# Nanobody substitutions against a ubiquitin-like domain-containing protein from Lymnaeoidea

Target sequence: MSSSTSTYFDDDEGPREISGFVSLELILQHGHHGTASVFRVEFPLFSSIKLLKKDMEPRIKVKPEFQEWFYKGILLKDDDTMLSLKVNVDDKIVVKERT

Starting nanobody, numbered sequentially along the chain: QVQLVESGGGLVQAGGSLRLSCAASGSFSSYLYFGWYRQAPGKQRELVAVIFSTGSTGYADSVEGRSTISSDNAKNTVYLQLSSLKPEDTAVYYCNAMNGYTDGGGKFYRYWGQGTQVTVSS

Predicted structure:
Amino acid sequence: MSSSTSTYFDDDEGPREISGFVSLELILQHGHHGTASVFRVEFPLFSSIKLLKKDMEPRIKVKPEFQEWFYKGILLKDDDTMLSLKVNVDDKIVVKERT
Amino acid sequence: QVQLVESGGGLVQAGGSLRLSCAASGSFSSYLYFGWYRQAPGKQRELVAVIFSTGSTGYADSVEGRSTISSDNAKNTVYLQLSSLKPEDTAVYYCNAMNGYTDGGGKFYRYWGQGTQVTVSS
């Protein structure tokens, strides 16, 4: 099985009718010269980035207003969703801490 | 293991309301996301609402403004309040729990209830 997590969530066909989440990598960058922490996450397709930032706060220890989320190099807006951004399984979202 | 048992479904007239319950039992060793899904005959199961371990909530467009997901942690129960019900809301409603996050080495777990039927008559 290629990566134990990726194919379970990113599918809108057949038995995957129960999907509503996407599995992806969330990469927390520690400063512009620092190391990165990598998390595997499952996010609901229609939940806003604003909600996801709040969900991730206790895990990455950064308050939502200091979290900047990037997908394919583009800063995400609080009202974006995994669905509106068309995020695919195993894609990467980069989180940078402001300040 | 987490076991989920849904209740509160039934027959209701259009415009009416129902409150669905999902009683959870089992381990408290991980933070879980709870969600409600529904599946109408001949259709794919769709995510309706989610509640995060932080208490934050999210809703599908089809039920936004007509539903509220909430939790009672003392009873390990998640609720879905449905109002202004339409015949299109007729479906089996399923509770789901999952651990939506790993630190690189863990596994994702998903738990499903057996479902509760909601039927909305016109």

All structures and binding outcomes here were computed, not measured.

## G58N

The G58N mutant was predicted to bind about as well as its parent, the starting nanobody. In CDR2, Gly58 had only grazed target Phe46 and Leu51, whereas Asn58 rested against target Phe46 and hydrogen-bonded to Ser47. The added contacts brought no evident benefit, so the parent stayed.

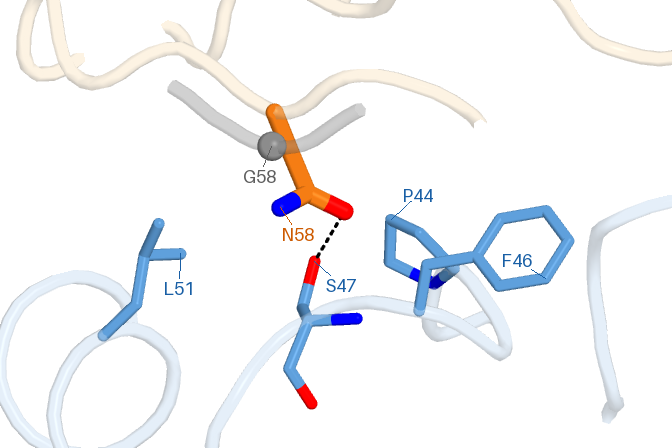
G58N beside target Phe46, Ser47 and Leu51, with the old side chain gray, the new one orange and target residues blue. Here and below, any dashes link polar atoms that lie close in one sampled model; only those that persist from model to model count as bonds in the text.

## Y101E

Y101E was predicted to bind worse, and its complex could not be modelled reliably. In CDR3, Tyr101 had lain against target Phe39 and Arg59. Glutamate might pair with arginine, but it probably could not replace the ring's broad packing surface.

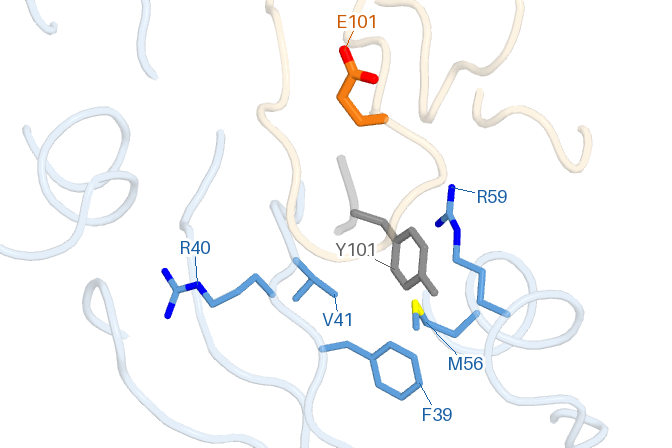
Y101E overlaid on the parent's pose, near target Phe39 and Arg59.

## Y31H/F52W/T102P/D103S

This mutant was also predicted to bind worse, with no dependable placement. Tyr31 and Asp103 had been peripheral, but CDR2's Phe52 had nestled against target Pro44, Leu52 and Asp55, and CDR3's Thr102 had shared a backbone hydrogen bond with target Arg40. Tryptophan may have crowded the first site, and proline, lacking an amide hydrogen, may have disrupted the second.

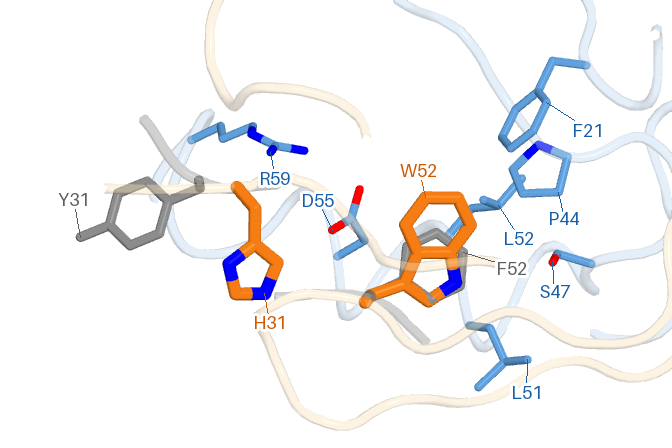
F52W and Y31H overlaid on the parent's pose, near target Pro44, Leu52, Asp55 and Arg59.

## S56L/M98L/G105S/K107R

Predicted to bind better, this mutant became the parent. Ser56 in CDR2 had skimmed target Leu51 and Lys54, while Leu56 settled against both and Asp55, plausibly covering more of that helix. In CDR3, Leu98 kept methionine's contacts with target Phe21 and Glu42, and positions 105 and 107 made no lasting contact before or after. Binder Tyr31 also gained contact with target Arg59, and framework Tyr37 hydrogen-bonded to the backbone of target Ser19. No substitution could be credited individually.

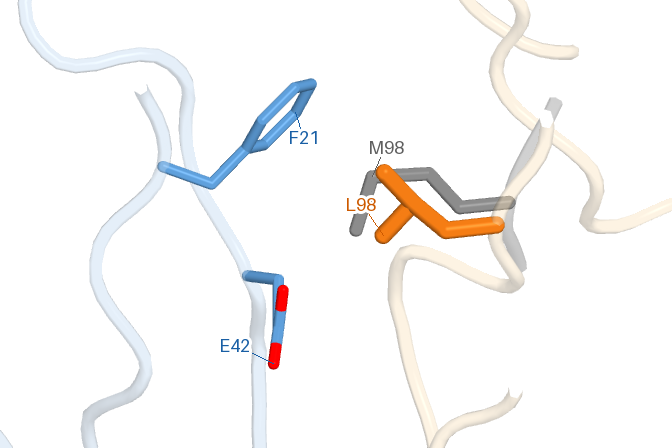
M98L beside target Phe21 and Glu42.

## Y33K

Y33K was predicted to bind far worse and yielded no trustworthy complex. Tyr33 in CDR1 had both leaned on target Asp55 and hydrogen-bonded to it. Lysine offered a complementary charge, so the loss suggested that the rigid ring and the placement of its hydroxyl mattered more.

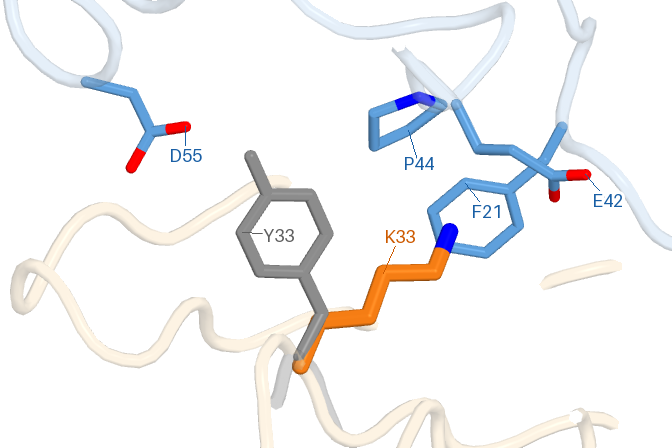
Y33K overlaid on the parent's pose, near target Pro44 and Asp55.

## Y33H/V50T/Y101S

Predicted binding was again far worse, and the pose was unresolved. Histidine shortened the side chain that had reached target Asp55, threonine put a hydroxyl where CDR2's Val50 had met target Pro44 and Phe46, and serine removed the ring beside target Phe39 and Arg59. Any of these could have contributed.

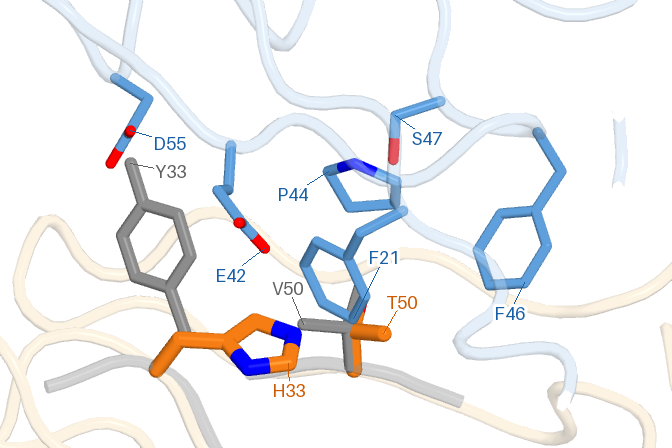
Y33H and V50T overlaid on the parent's pose, near target Pro44, Phe46 and Asp55.

## L56F/Y59F/L98F/Y101W

This mutant was predicted to bind far worse, with an uncertain pose. Binder Tyr59 lost only a hydroxyl at the edge of target Phe46. The other substitutions enlarged residues already in contact: Leu56 on the target helix, Leu98 at target Phe21 and Glu42, and Tyr101 at target Phe39 and Arg59. Crowding was a plausible cause.

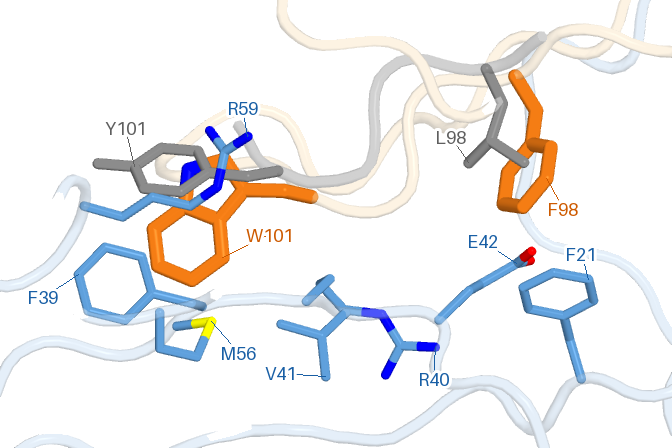
Y101W and L98F near target Phe21, Phe39, Glu42 and Arg59.

## L98F

Alone, L98F was predicted to bind worse and gave no reliable model. Methionine and leucine had both fitted against target Phe21 and Glu42, so a rigid ring was probably the wrong shape. The loss was smaller than in the preceding mutant, implying that the other substitutions there had added to it.

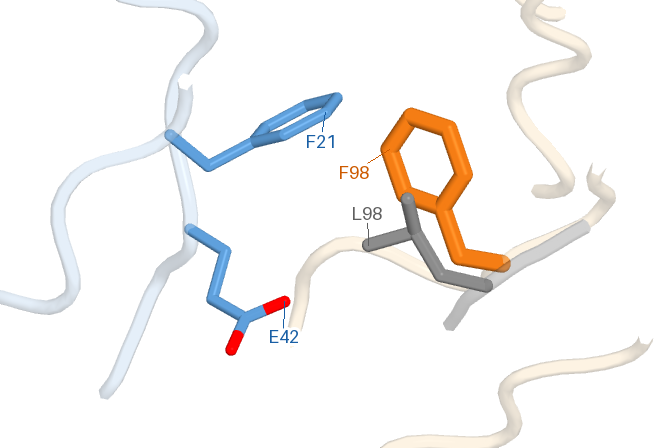
L98F beside target Phe21 and Glu42.

## F52Y/G58N/G104S/R110Y

These substitutions together were predicted to bind far worse, leaving the placement unclear. Tyrosine added a hydroxyl to binder Phe52's largely nonpolar site, and R110Y removed a CDR3 salt bridge to target Glu42. Serine may have restricted the loop at Gly104, near target Val38 and Arg40. G58N had been neutral in the earlier parent, making it a less likely cause.

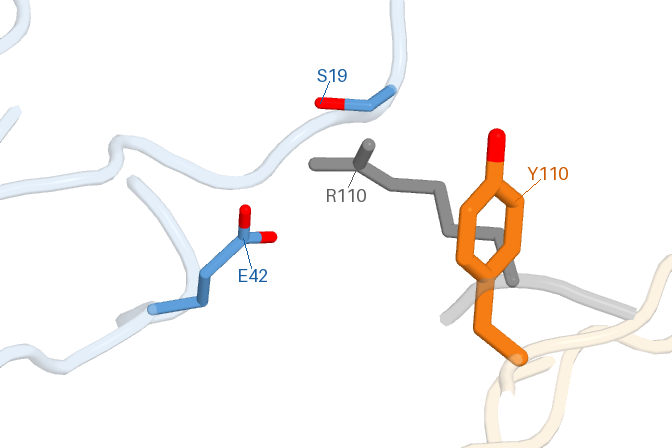
R110Y overlaid on the parent's pose, near target Ser19 and Glu42.

## G58D

G58D was predicted to bind far better and was carried forward. Where glycine had just brushed target Phe46, Asp58 contacted target Phe46, Ser47 and Leu51 and hydrogen-bonded to Ser47. The pose shifted, and binder Val50 lost contact with target Pro44. A carboxylate may accept that hydrogen bond more strongly than asparagine's amide, although the two were tested in different parents.

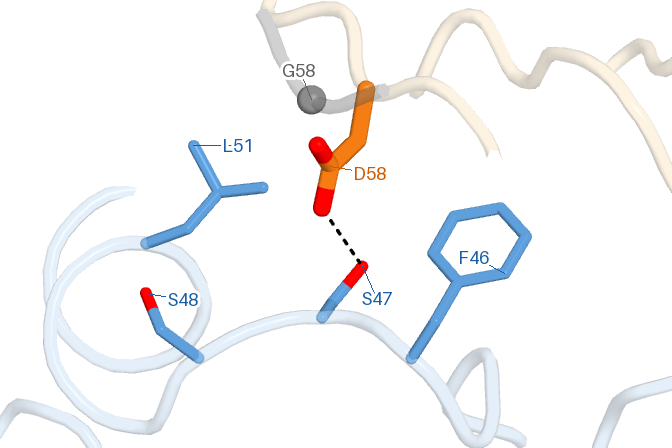
G58D beside target Phe46, Ser47, Ser48 and Leu51.

## D103G/G106H/F108G/R110G

This CDR3 mutant was predicted to bind far worse, and no convincing complex emerged. Asp103 and Gly106 had been marginal, but Phe108 had covered target Arg40, Val41 and Glu42, and Arg110 had formed a salt bridge with Glu42. Glycines stripped away both side chains and may also have loosened the loop.

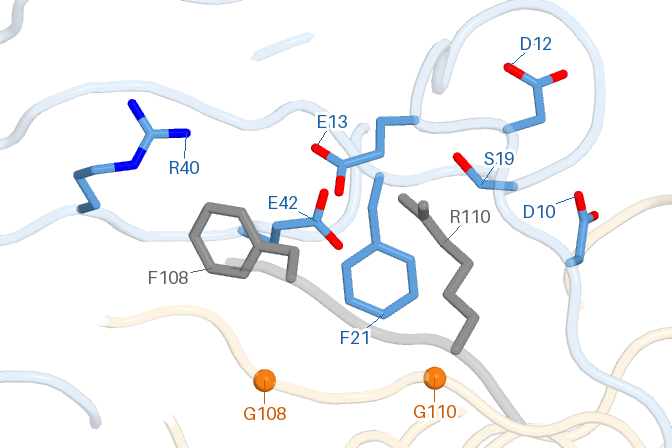
R110G and F108G overlaid on the parent's pose, near target Arg40 and Glu42.

## Y31W/D58T/Y59W/Y101F

Binding was predicted to be worse for this mutant. Thr58 still touched target Phe46 and Leu51 but lost the hydrogen bond to Ser47, consistent with that bond being useful. Phe101 did not hold tyrosine's contacts with target Phe39 and Arg59, and neither tryptophan gained any grip. The pose shifted, returning binder Val50 to target Pro44 without offsetting the losses.

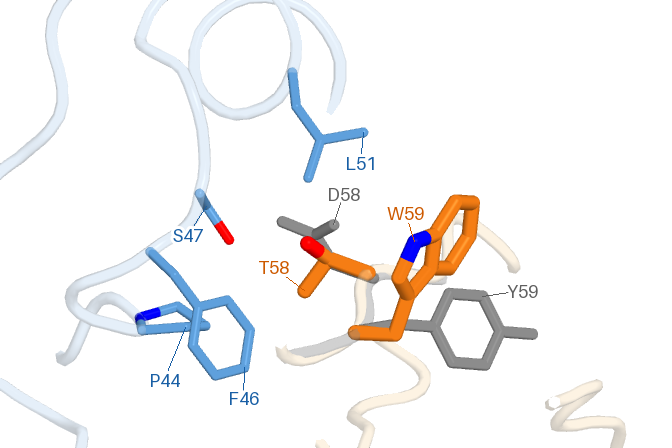
D58T and Y59W near target Phe46, Ser47 and Leu51, with the parent overlaid on the new pose.

## F28I/Y31S/F108I

This mutant was predicted to bind better and replaced the parent. In CDR1, position 28 remained without steady contact, and Ser31 gave up tyrosine's faint touch on target Arg59. Ile108 kept target Arg40 and Glu42 but lost Val41. The contacts did not explain the gain, though they showed that position 108 needed no aromatic ring.

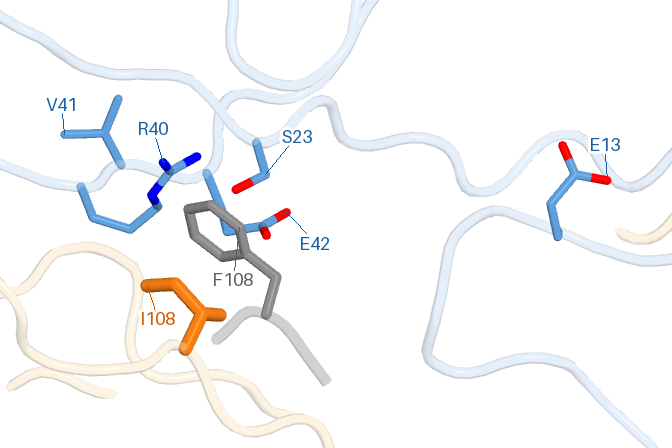
F108I beside target Arg40, Val41 and Glu42.

## N96K/D103V/R110G

Predicted binding was essentially unchanged, and the parent was retained. Gly110 lost arginine's contact with target Asp10 and its salt bridge to Glu42, while Lys96 lost a slight contact with target Phe21. Binder Val103 now lay against target Phe39, and binder Val50 against target Phe46. Either this nonpolar packing compensated or the salt bridge had contributed little.

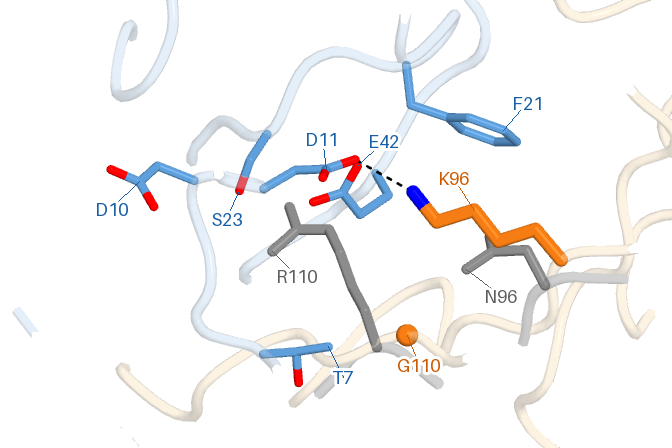
R110G and N96K near target Asp10, Phe21 and Glu42.

## F52Y/Y59R/R110H

This mutant was predicted to bind worse. Tyr52 kept phenylalanine's contacts and added a hydrogen bond to target Ser47, while binder Arg59 remained at the fringe of target Phe46. His110 traded the salt bridge for a hydrogen bond to target Glu42 and lost Asp10. Binder Tyr33, Val50 and Thr102 all gained packing, so the contacts offered no clear explanation. Burying the new hydroxyl may have carried a cost.

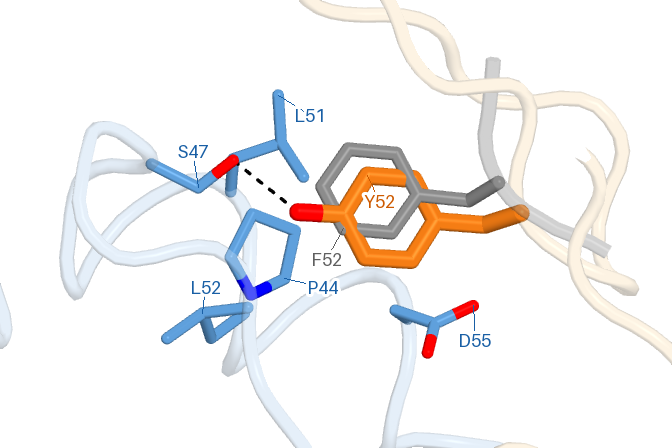
F52Y beside target Pro44, Ser47, Leu51, Leu52 and Asp55.

## L56P

L56P was predicted to bind worse. Leu56 had spanned target Leu51, Lys54 and Asp55, but proline reached only Leu51. Its short ring probably left helix surface uncovered and may have constrained CDR2.

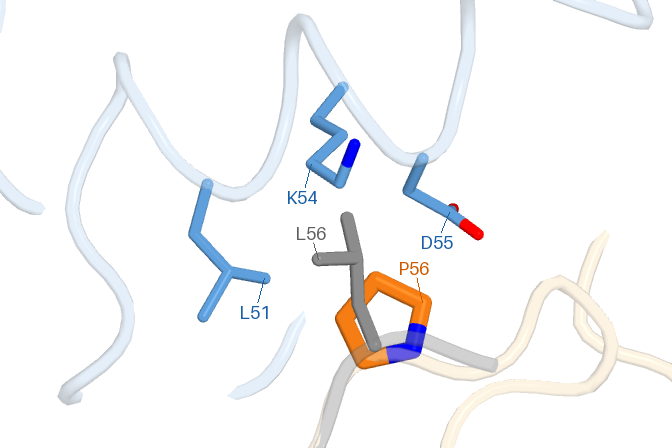
L56P beside target Leu51, Lys54 and Asp55.

## The final design

The best design carried F28I/Y31S/S56L/G58D/M98L/G105S/K107R/F108I. It was predicted to bind far better than the starting nanobody, with a confidently modelled interface.

Final sequence: QVQLVESGGGLVQAGGSLRLSCAASGSISSSLYFGWYRQAPGKQRELVAVIFSTGLTDYADSVEGRSTISSDNAKNTVYLQLSSLKPEDTAVYYCNALNGYTDGSGRIYRYWGQGTQVTVSS

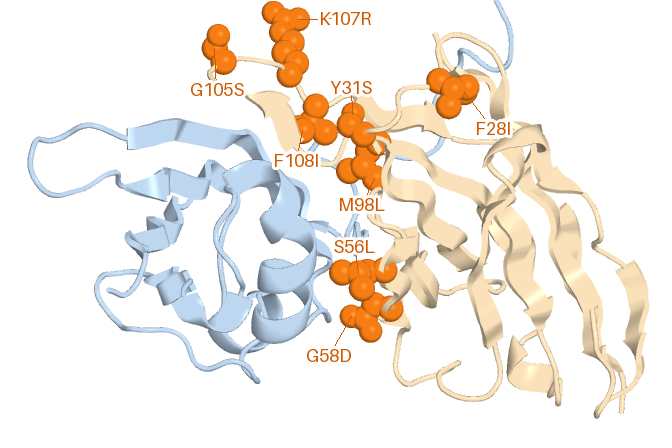
The final complex, with the target pale blue, the binder pale orange and side chains that differ from the start as orange spheres.

## What the target wants from a binder

Around target Phe46, Ser47 and the adjacent helix, the predictions favored aspartate at binder position 58, the clearest single gain, and leucine at 56 to cover target Leu51, Lys54 and Asp55. They also favored keeping binder Tyr33, hydrogen-bonded to target Asp55, and Phe52, although the latter was only replaced in combinations. Binder Leu47, Val50 and Ala60 supplied nonpolar contact across target Phe21, Pro44 and Phe46.

Along the target strand from Val38 to Glu42, the favored CDR3 made backbone hydrogen bonds through Gly100, Thr102 and Gly104. It had an aliphatic residue at 98, tyrosine at 101 against target Arg59, and a hydrophobic side chain such as isoleucine at 108. Binder Arg110 paired with target Glu42 but was dispensable in one combination.

The predictions argued against replacing binder Tyr33 or Tyr101 with a residue of complementary charge, placing phenylalanine at 98, or putting proline at 56. Extra contacts alone did not ensure better predicted binding.